Client: How does a binder grip a site where small residues and exposed backbone lie among charged side chains? The target is a bacterial heavy-metal-associated domain-containing protein, and the binder is a 94-residue minibinder.

Target: MEKRIRIRGMSCQHCVAAVRKALEGLKGLSRVQVDLEKGEASFDLGEGGSMDQVRRAVGEAGYQVET

Starting binder: SAIVEALRRKAERVKNGPAIDVAAAMSDIMFAILDPEYEGEKERLREVARDLKASLSPEKVAAVKRIFERRRRFPKKHGDDASAYEDGLRVLSQ

Predicted complex (target, then binder):
């Protein structure tokens, strides 16, 4: 299941790397892509993954998921 | 210089906004200070950082510090990001 989210607080490639690493560390996420210019991340959410885990991981990295 | 003026304008745009946006501006300034391309601009960039911090309420400073603490602690492959966040925390604590 494809998901696309907006992430507030990303301003440079250091931010992108942190967000990508946070999301790639989650079970059930694959094909993670982070777009600095759009402030977005996209991924496939499968079995074992949840949007609550995604929001928590982004928050722990010091960024914020928008809805 | 172009980088100093750009970051000064960004700081002005965000200083009254959410802490997450202020943190983004402060981090851009801190990474620019560490960038060898901008070696001749370090002191002016430090002024931009101090001016941004001085423009913030104590509550906003605390919120931005919490964001920087999370970013500093987040596991990474290399530690140069940690240096920027450590320096930013020093500015925010002055």
């Amino acid at each position: 299941m494809e998901k696309r989210i907006r992430i507030r607080g990303m301003s440079c490639q250091h931010c992108v790397a942190a967000v990508r690493k946070a999301l790639e560390g989650l079970k059930g996420l694959s094909r993670v892509q982070v777009d600095l210019e759009k402030g977005e991340a996209s991924f496939d959410l499968g079995e074992g993954g949840s949007m609550d885990q995604v929001r928590r991981a982004v928050g722990e990295a010091g960024y914020q998921v928008e809805t | 210089s172009a980088i100093v003026e750009a970051l000064r304008r960004k700081a002005e745009r965000v200083k009254n906004g959410p802490a997450i946006d202020v943190a983004a501006a402060m981090s851009d300034i801190m990474f620019a200070i560490l960038d060898p391309e901008y070696e001749g601009e370090k002191e002016r960039l430090r002024e931009v950082a101090r001016d941004l911090k001085a423009s913030l309420s104590p509550e906003k400073v605390a919120a931005v510090k919490r964001i920087f603490e999370r970013r500093r602690r987040f596991p990474k492959k290399h530690g140069d990001d940690a240096s920027a966040y450590e320096d930013g925390l020093r500015v925010l604590s002055q």

Consultant: It has to match shape as well as charge, since glycine offers no side chain to hold. The site spans the target's loops around Gly9 and Gly62 and the neighbouring helices, faced mainly by binder helices 2 and 4. All structures and binding outcomes here are computed, with no experiment behind them.

Client: What does Asp28→Gly do, in the binder's helix 2?

Consultant: Predicted binding is greatly reduced. Asp28 hydrogen-bonds to the target's Ser11, whereas the mutant has no reliable docked position. Glycine removes the side chain and also tends to loosen helices, so this swap alone cannot show that the hydrogen bond matters.

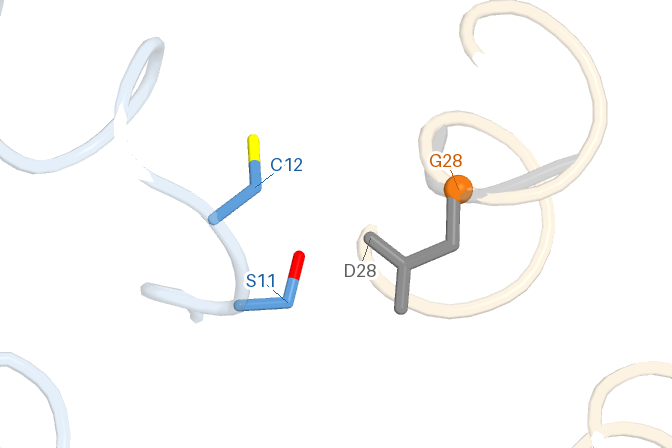
Asp28→Gly overlaid on the earlier pose near target Ser11 and Cys12, with the old side chain gray, the new residue orange and target residues blue. In every panel, a dashed line is a polar contact in that particular model; the text counts only contacts that most of the models share.

Client: And Phe74→Trp, in helix 4?

Consultant: Predicted binding is essentially unchanged. Phe74 rests against the target's Ala18, Lys21, Ala22 and Ala61. Tryptophan keeps only Ala18 and Lys21, and the binder's Asp81 loses its hold on target His14. The larger ring seems tolerated, but brings no advantage.

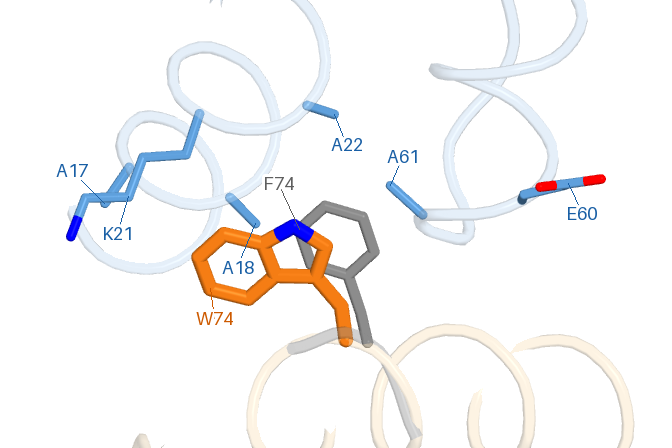
Phe74→Trp beside target Ala18, Lys21, Ala22 and Ala61.

Client: What about Ile20→Val, in helix 2?

Consultant: The modelled interaction gets much weaker. Ile20 lies against the target's Arg8, Gly9 and Tyr63, but with valine the binder's placement becomes uncertain. Valine is just one carbon smaller, which suggests that isoleucine's full reach is needed here.

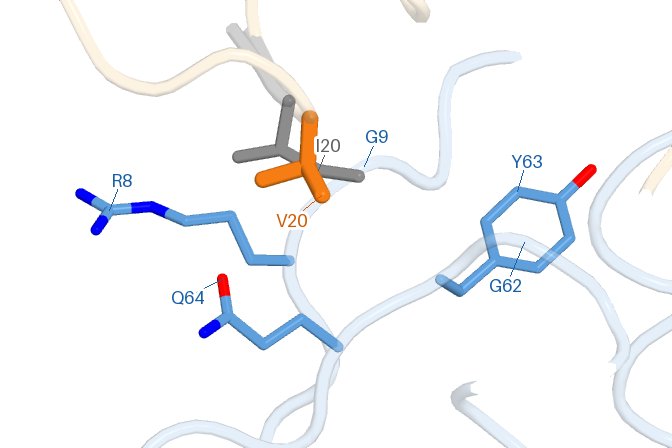
Ile20→Val near target Arg8, Gly9 and Tyr63.

Client: How does Ile67→Leu fare, in helix 4?

Consultant: It comes out about level in the prediction. Ile67 only grazes target Gly62, while leucine sits more firmly against it. The binder's Arg70 gains a hydrogen bond to the backbone of target Gly59, and its Arg71 loses one to that of Gly9. These changes may offset each other.

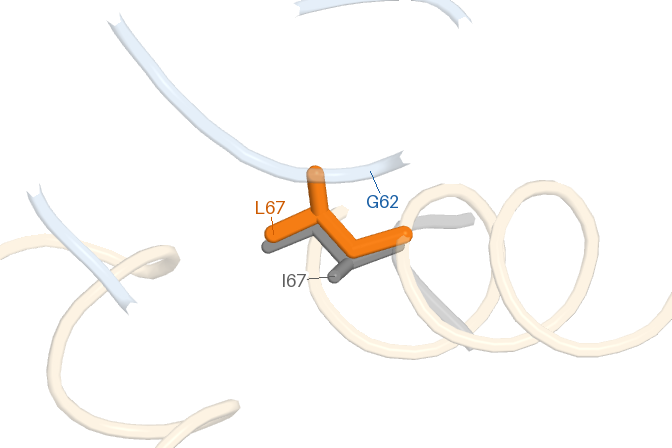
Ile67→Leu next to target Gly62.

Client: Arg70→Asn, on the same helix?

Consultant: That swap is predicted to weaken binding. Arg70 merely brushes the target's Gly59, Glu60 and Gly62, yet the mutant has no dependable pose. A long, positive side chain near acidic Glu60 may help in a way that short, neutral asparagine cannot.

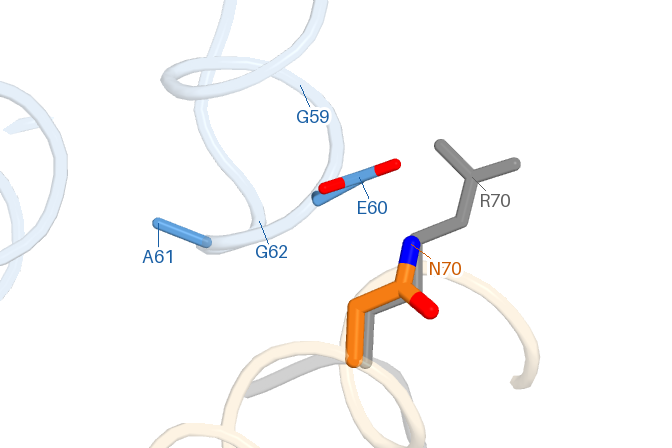
Arg70→Asn near target Gly59, Glu60 and Gly62.

Client: And its neighbour, Arg71→Ser?

Consultant: This mutant comes out far behind in the prediction. Arg71 hydrogen-bonds to the backbone of target Gly9 and Gly62 and leans on Gly62 and Tyr63. With serine, no convincing complex emerges. Arginine can donate hydrogen bonds to several backbone carbonyls, and serine is probably too short to bridge the two loops.

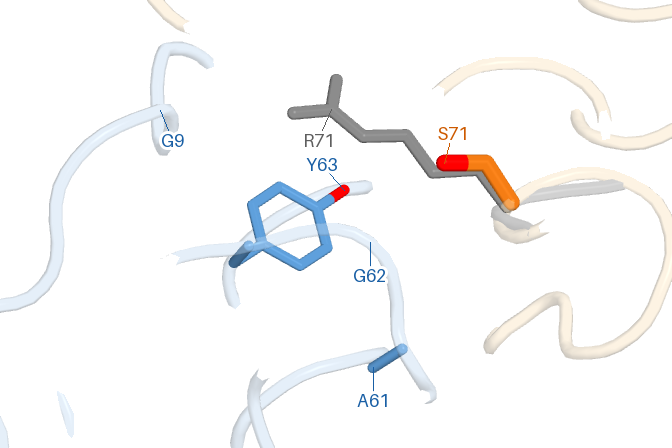
Arg71→Ser overlaid on the earlier pose, with target Gly9, Gly62 and Tyr63.

Client: What happens with Tyr85→Trp, in helix 5?

Consultant: Predicted binding is reduced. Both rings make only glancing contact with target Tyr63, so the contacts do not explain the loss.

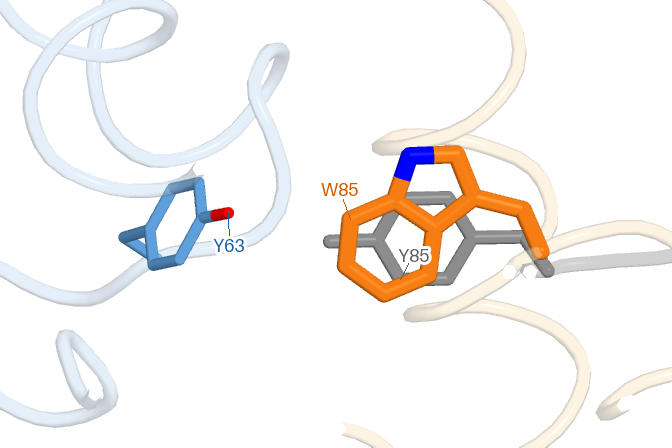
Tyr85→Trp beside target Tyr63.

Client: What about Asp81→Arg, in a binder loop?

Consultant: The modelled interaction gets weaker. Asp81 hydrogen-bonds to target His14 and nestles against it, whereas arginine leaves His14 and just skims Ala18. A short carboxylate plausibly suits that histidine better, and a positive charge may also be unwelcome near target Lys21.

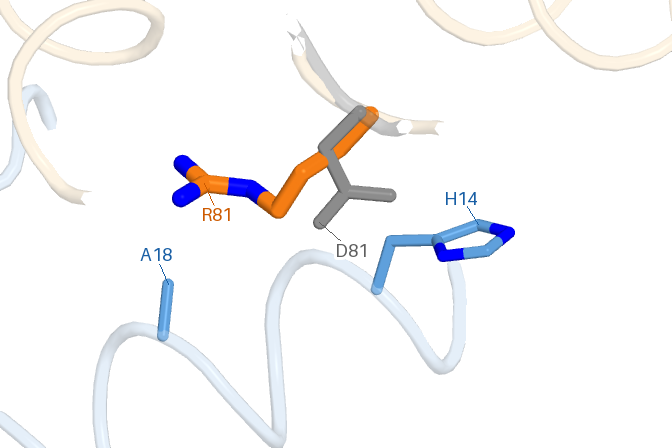
Asp81→Arg near target His14 and Ala18.

Client: Back in helix 2, what does Ala24→Ile do?

Consultant: It is predicted to weaken binding sharply. Ala24 sets its methyl group against target Gly9, and the isoleucine mutant cannot be placed with confidence. The helix probably approaches this loop too closely to admit a larger side chain.

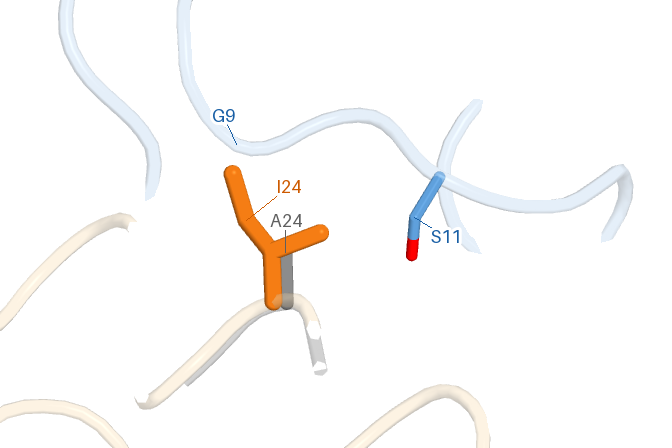
Ala24→Ile near target Gly9 and Ser11.

Client: And Ala24→Leu?

Consultant: Predicted binding again falls steeply, with no trustworthy pose to replace alanine's fit against Gly9. Leucine branches farther from the backbone than isoleucine, so their shared bulk is the likelier problem.

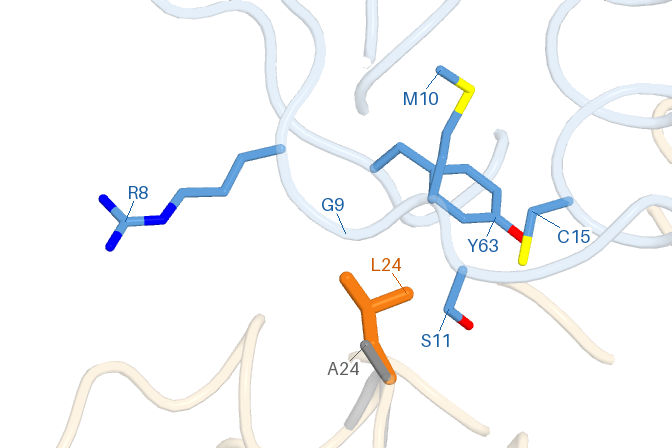
Ala24→Leu overlaid on the earlier pose, among target Arg8, Gly9, Met10, Ser11 and Tyr63.

Client: How about Ile67→Thr?

Consultant: It comes out behind in the prediction. Isoleucine's light touch on target Gly62 gives way to an uncertain docking. Since leucine is tolerated, threonine may be too small or too polar for this position.

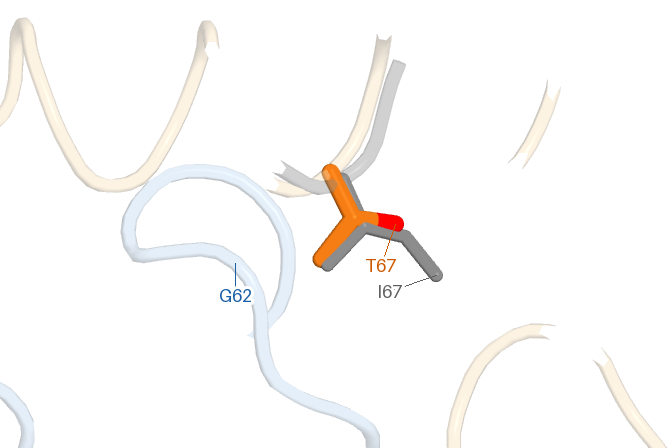
Ile67→Thr next to target Gly62.

Client: What does Glu37→Lys do, in a binder loop?

Consultant: Predicted binding is improved, and this mutant becomes the running best. Neither residue makes a lasting contact with the target, so no direct interaction accounts for the gain. Reversing the charge might affect the binder's own loop or its longer-range electrostatics. Lys37 is carried forward.

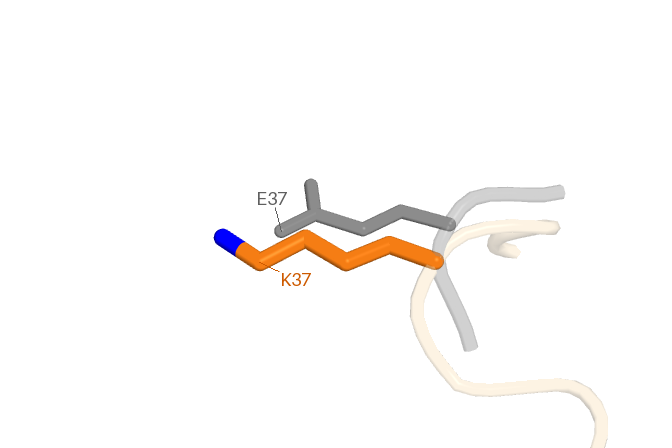
Glu37→Lys, with no target residue near enough to be drawn.

Client: With that in place, what about Ser27→Glu, in helix 2?

Consultant: The modelled interaction gets far weaker. Ser27 has only slight contact with target Ser11, while glutamate forms a hydrogen bond to it. The new bond evidently does not settle the matter: fitting a larger, charged group beside the binder's acidic Asp28 may cost more than it returns.

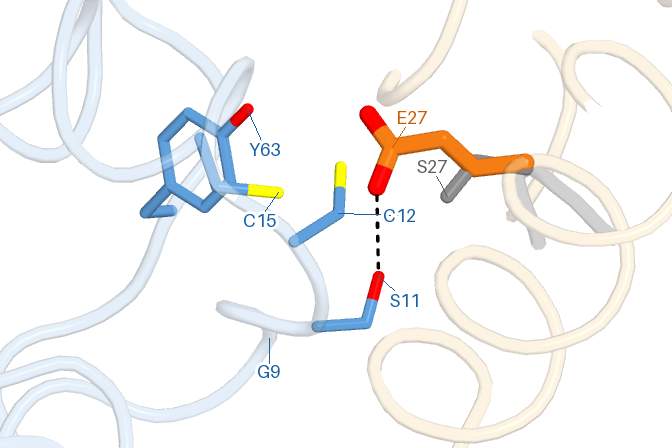
Ser27→Glu near target Ser11, Cys12 and Cys15.

Client: And Ile67→Ser?

Consultant: Predicted binding is reduced relative to the running best. Where isoleucine skims target Gly62, serine hydrogen-bonds to its backbone, and the binder's Arg70 settles against target Glu60. Even so, both small polar replacements lose ground while leucine holds level, suggesting that position 67 needs hydrophobic bulk, perhaps partly to support the binder's own fold.

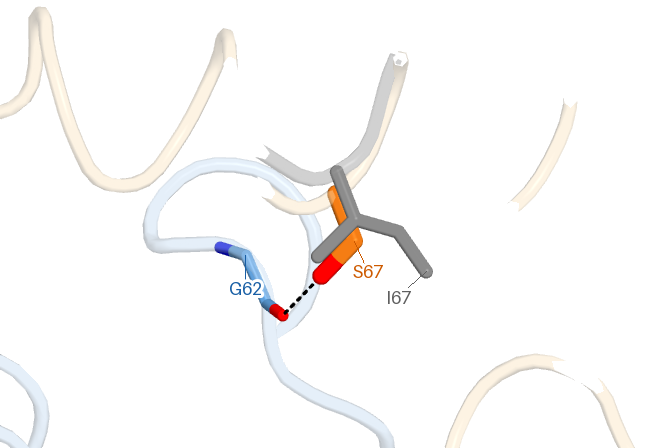
Ile67→Ser next to target Gly62.

Client: What about Asp21→Gln, in helix 2?

Consultant: That mutant falls far behind in the prediction. Asp21 forms a salt bridge with target Arg8, and with glutamine the binder finds no well-defined position. Glutamine can hydrogen-bond but is neutral and longer, so the charge pairing is probably what is missed.

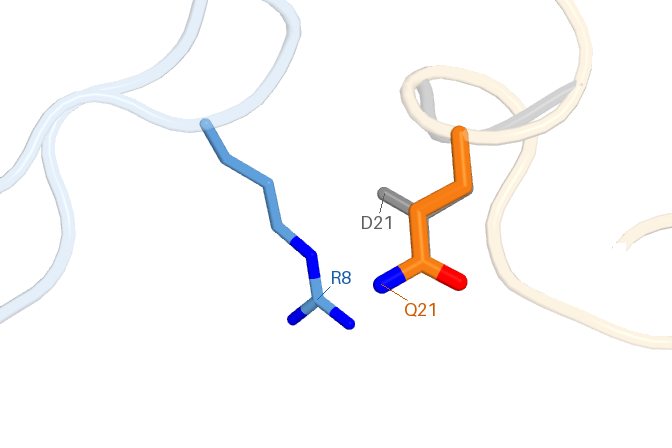
Asp21→Gln overlaid on the earlier pose, beside target Arg8.

Client: How does Pro75→Leu fare, in helix 4?

Consultant: It is predicted to strengthen binding greatly, and joins Lys37 in the running best. Pro75 grazes target Lys21, whereas leucine has no consistent target contact. Instead, the binder's His78 now rests against Lys21, and its Asp80 forms a salt bridge with that lysine. Meanwhile Arg71 loses its hydrogen bond to target Gly9, and Asp81 no longer packs against His14. Proline lacks the backbone NH that a helix uses for hydrogen bonding, so replacing it may let this stretch reshape and bring other residues into play.

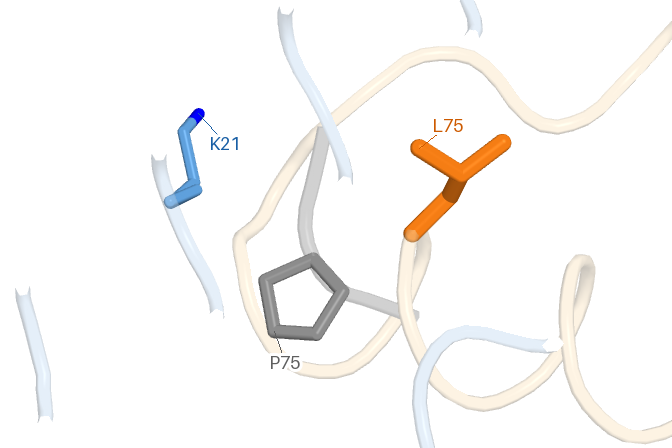
Pro75→Leu near target Lys21.

Client: On that background, what does Asp28→Ala do?

Consultant: Predicted binding stays about the same, so Asp28 is kept. Alanine gives up the hydrogen bond to target Ser11 and scarcely reaches it, but the binder's Ser27 takes over that bond, and its Arg70 lies against target Glu60 and Gly62. The carboxylate therefore looks dispensable. Glycine's large loss may reflect helix flexibility, although that swap is made on a different background.

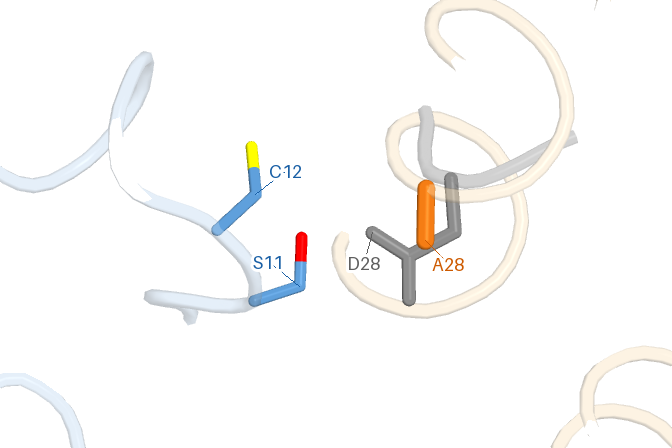
Asp28→Ala near target Ser11 and Cys12.

Client: And Lys77→Arg, in helix 4?

Consultant: The modelled interaction is much as before, and the swap is not kept. Lys77 has no persistent contact with the target, and arginine only just reaches target Glu60. The charge is the same, and so faint a contact probably adds little.

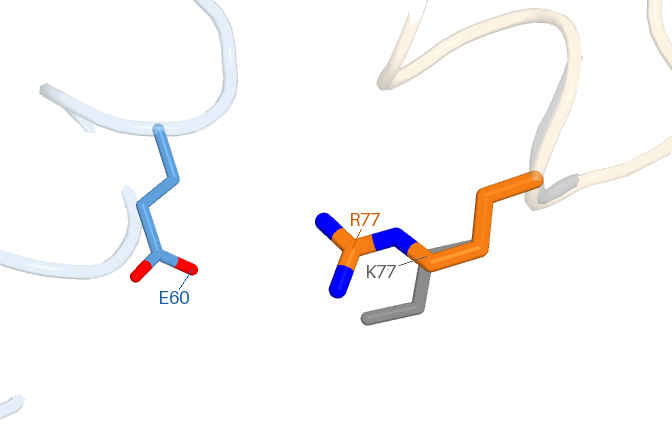
Lys77→Arg near target Glu60.

Client: What about Phe74→Met?

Consultant: It comes out behind the running best in the prediction. Methionine keeps target Ala61 and picks up Glu60, but loses phenylalanine's contacts with Ala18, Lys21 and Ala22. The binder's Ile67 and Arg70 both close onto target Gly62 without making up the difference. Given that tryptophan is tolerated, a broad aromatic ring seems to cover this patch better than a flexible chain.

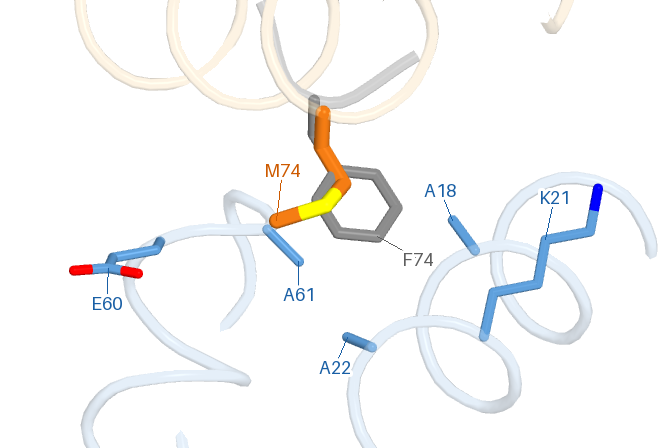
Phe74→Met among target Ala18, Lys21, Ala22, Glu60 and Ala61.

Client: Which design is best overall?

Consultant: The one carrying Glu37→Lys and Pro75→Leu. Its predicted binding is greatly improved over the start and its interface is modelled with confidence, although neither new side chain steadily touches the target.

Final binder: SAIVEALRRKAERVKNGPAIDVAAAMSDIMFAILDPKYEGEKERLREVARDLKASLSPEKVAAVKRIFERRRRFLKKHGDDASAYEDGLRVLSQ

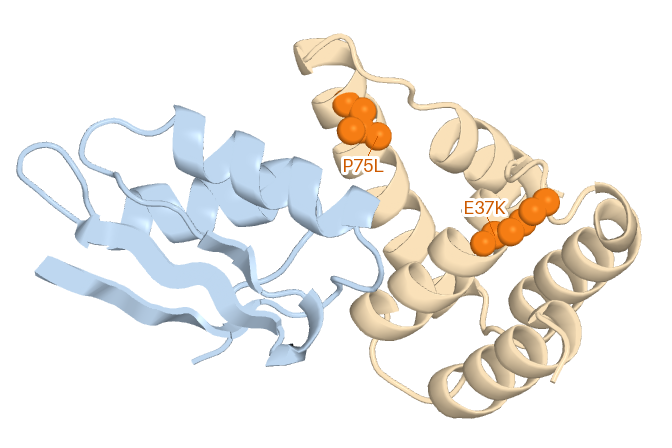
The whole final complex, with the target pale blue, the binder pale orange and the swapped side chains, Lys37 and Leu75, as orange spheres.

Client: So what does this target want from a binder?

Consultant: On helix 2, the predictions favor isoleucine at 20 against the target's Arg8 and Gly9, an acid at 21 to pair with Arg8, and a small residue at 24 over Gly9. Position 27 does better with serine than glutamate, and 28 accepts aspartate or alanine. The binder's Phe31 covers target His14, though no swap tests it.

On helix 4, they favor a sizeable hydrophobic residue at 67, arginine at 70, arginine at 71 for the target's Gly62 backbone and Tyr63, and an aromatic ring at 74 for the patch around Ala18 and Lys21. Leucine in place of proline at 75 comes with binder His78 and Asp80 engaging target Lys21, and the final model also pairs binder Arg73 with target Glu60. Away from the interface, lysine is preferred to glutamate at 37.

The predictions argue against trimming 20 or 71, neutralizing 21, enlarging 24, or placing glycine at 28, arginine at 81 or tryptophan at 85. They also caution against choosing a polar swap just because it adds a hydrogen bond: at both 27 and 67, the bond forms and predicted binding still falls.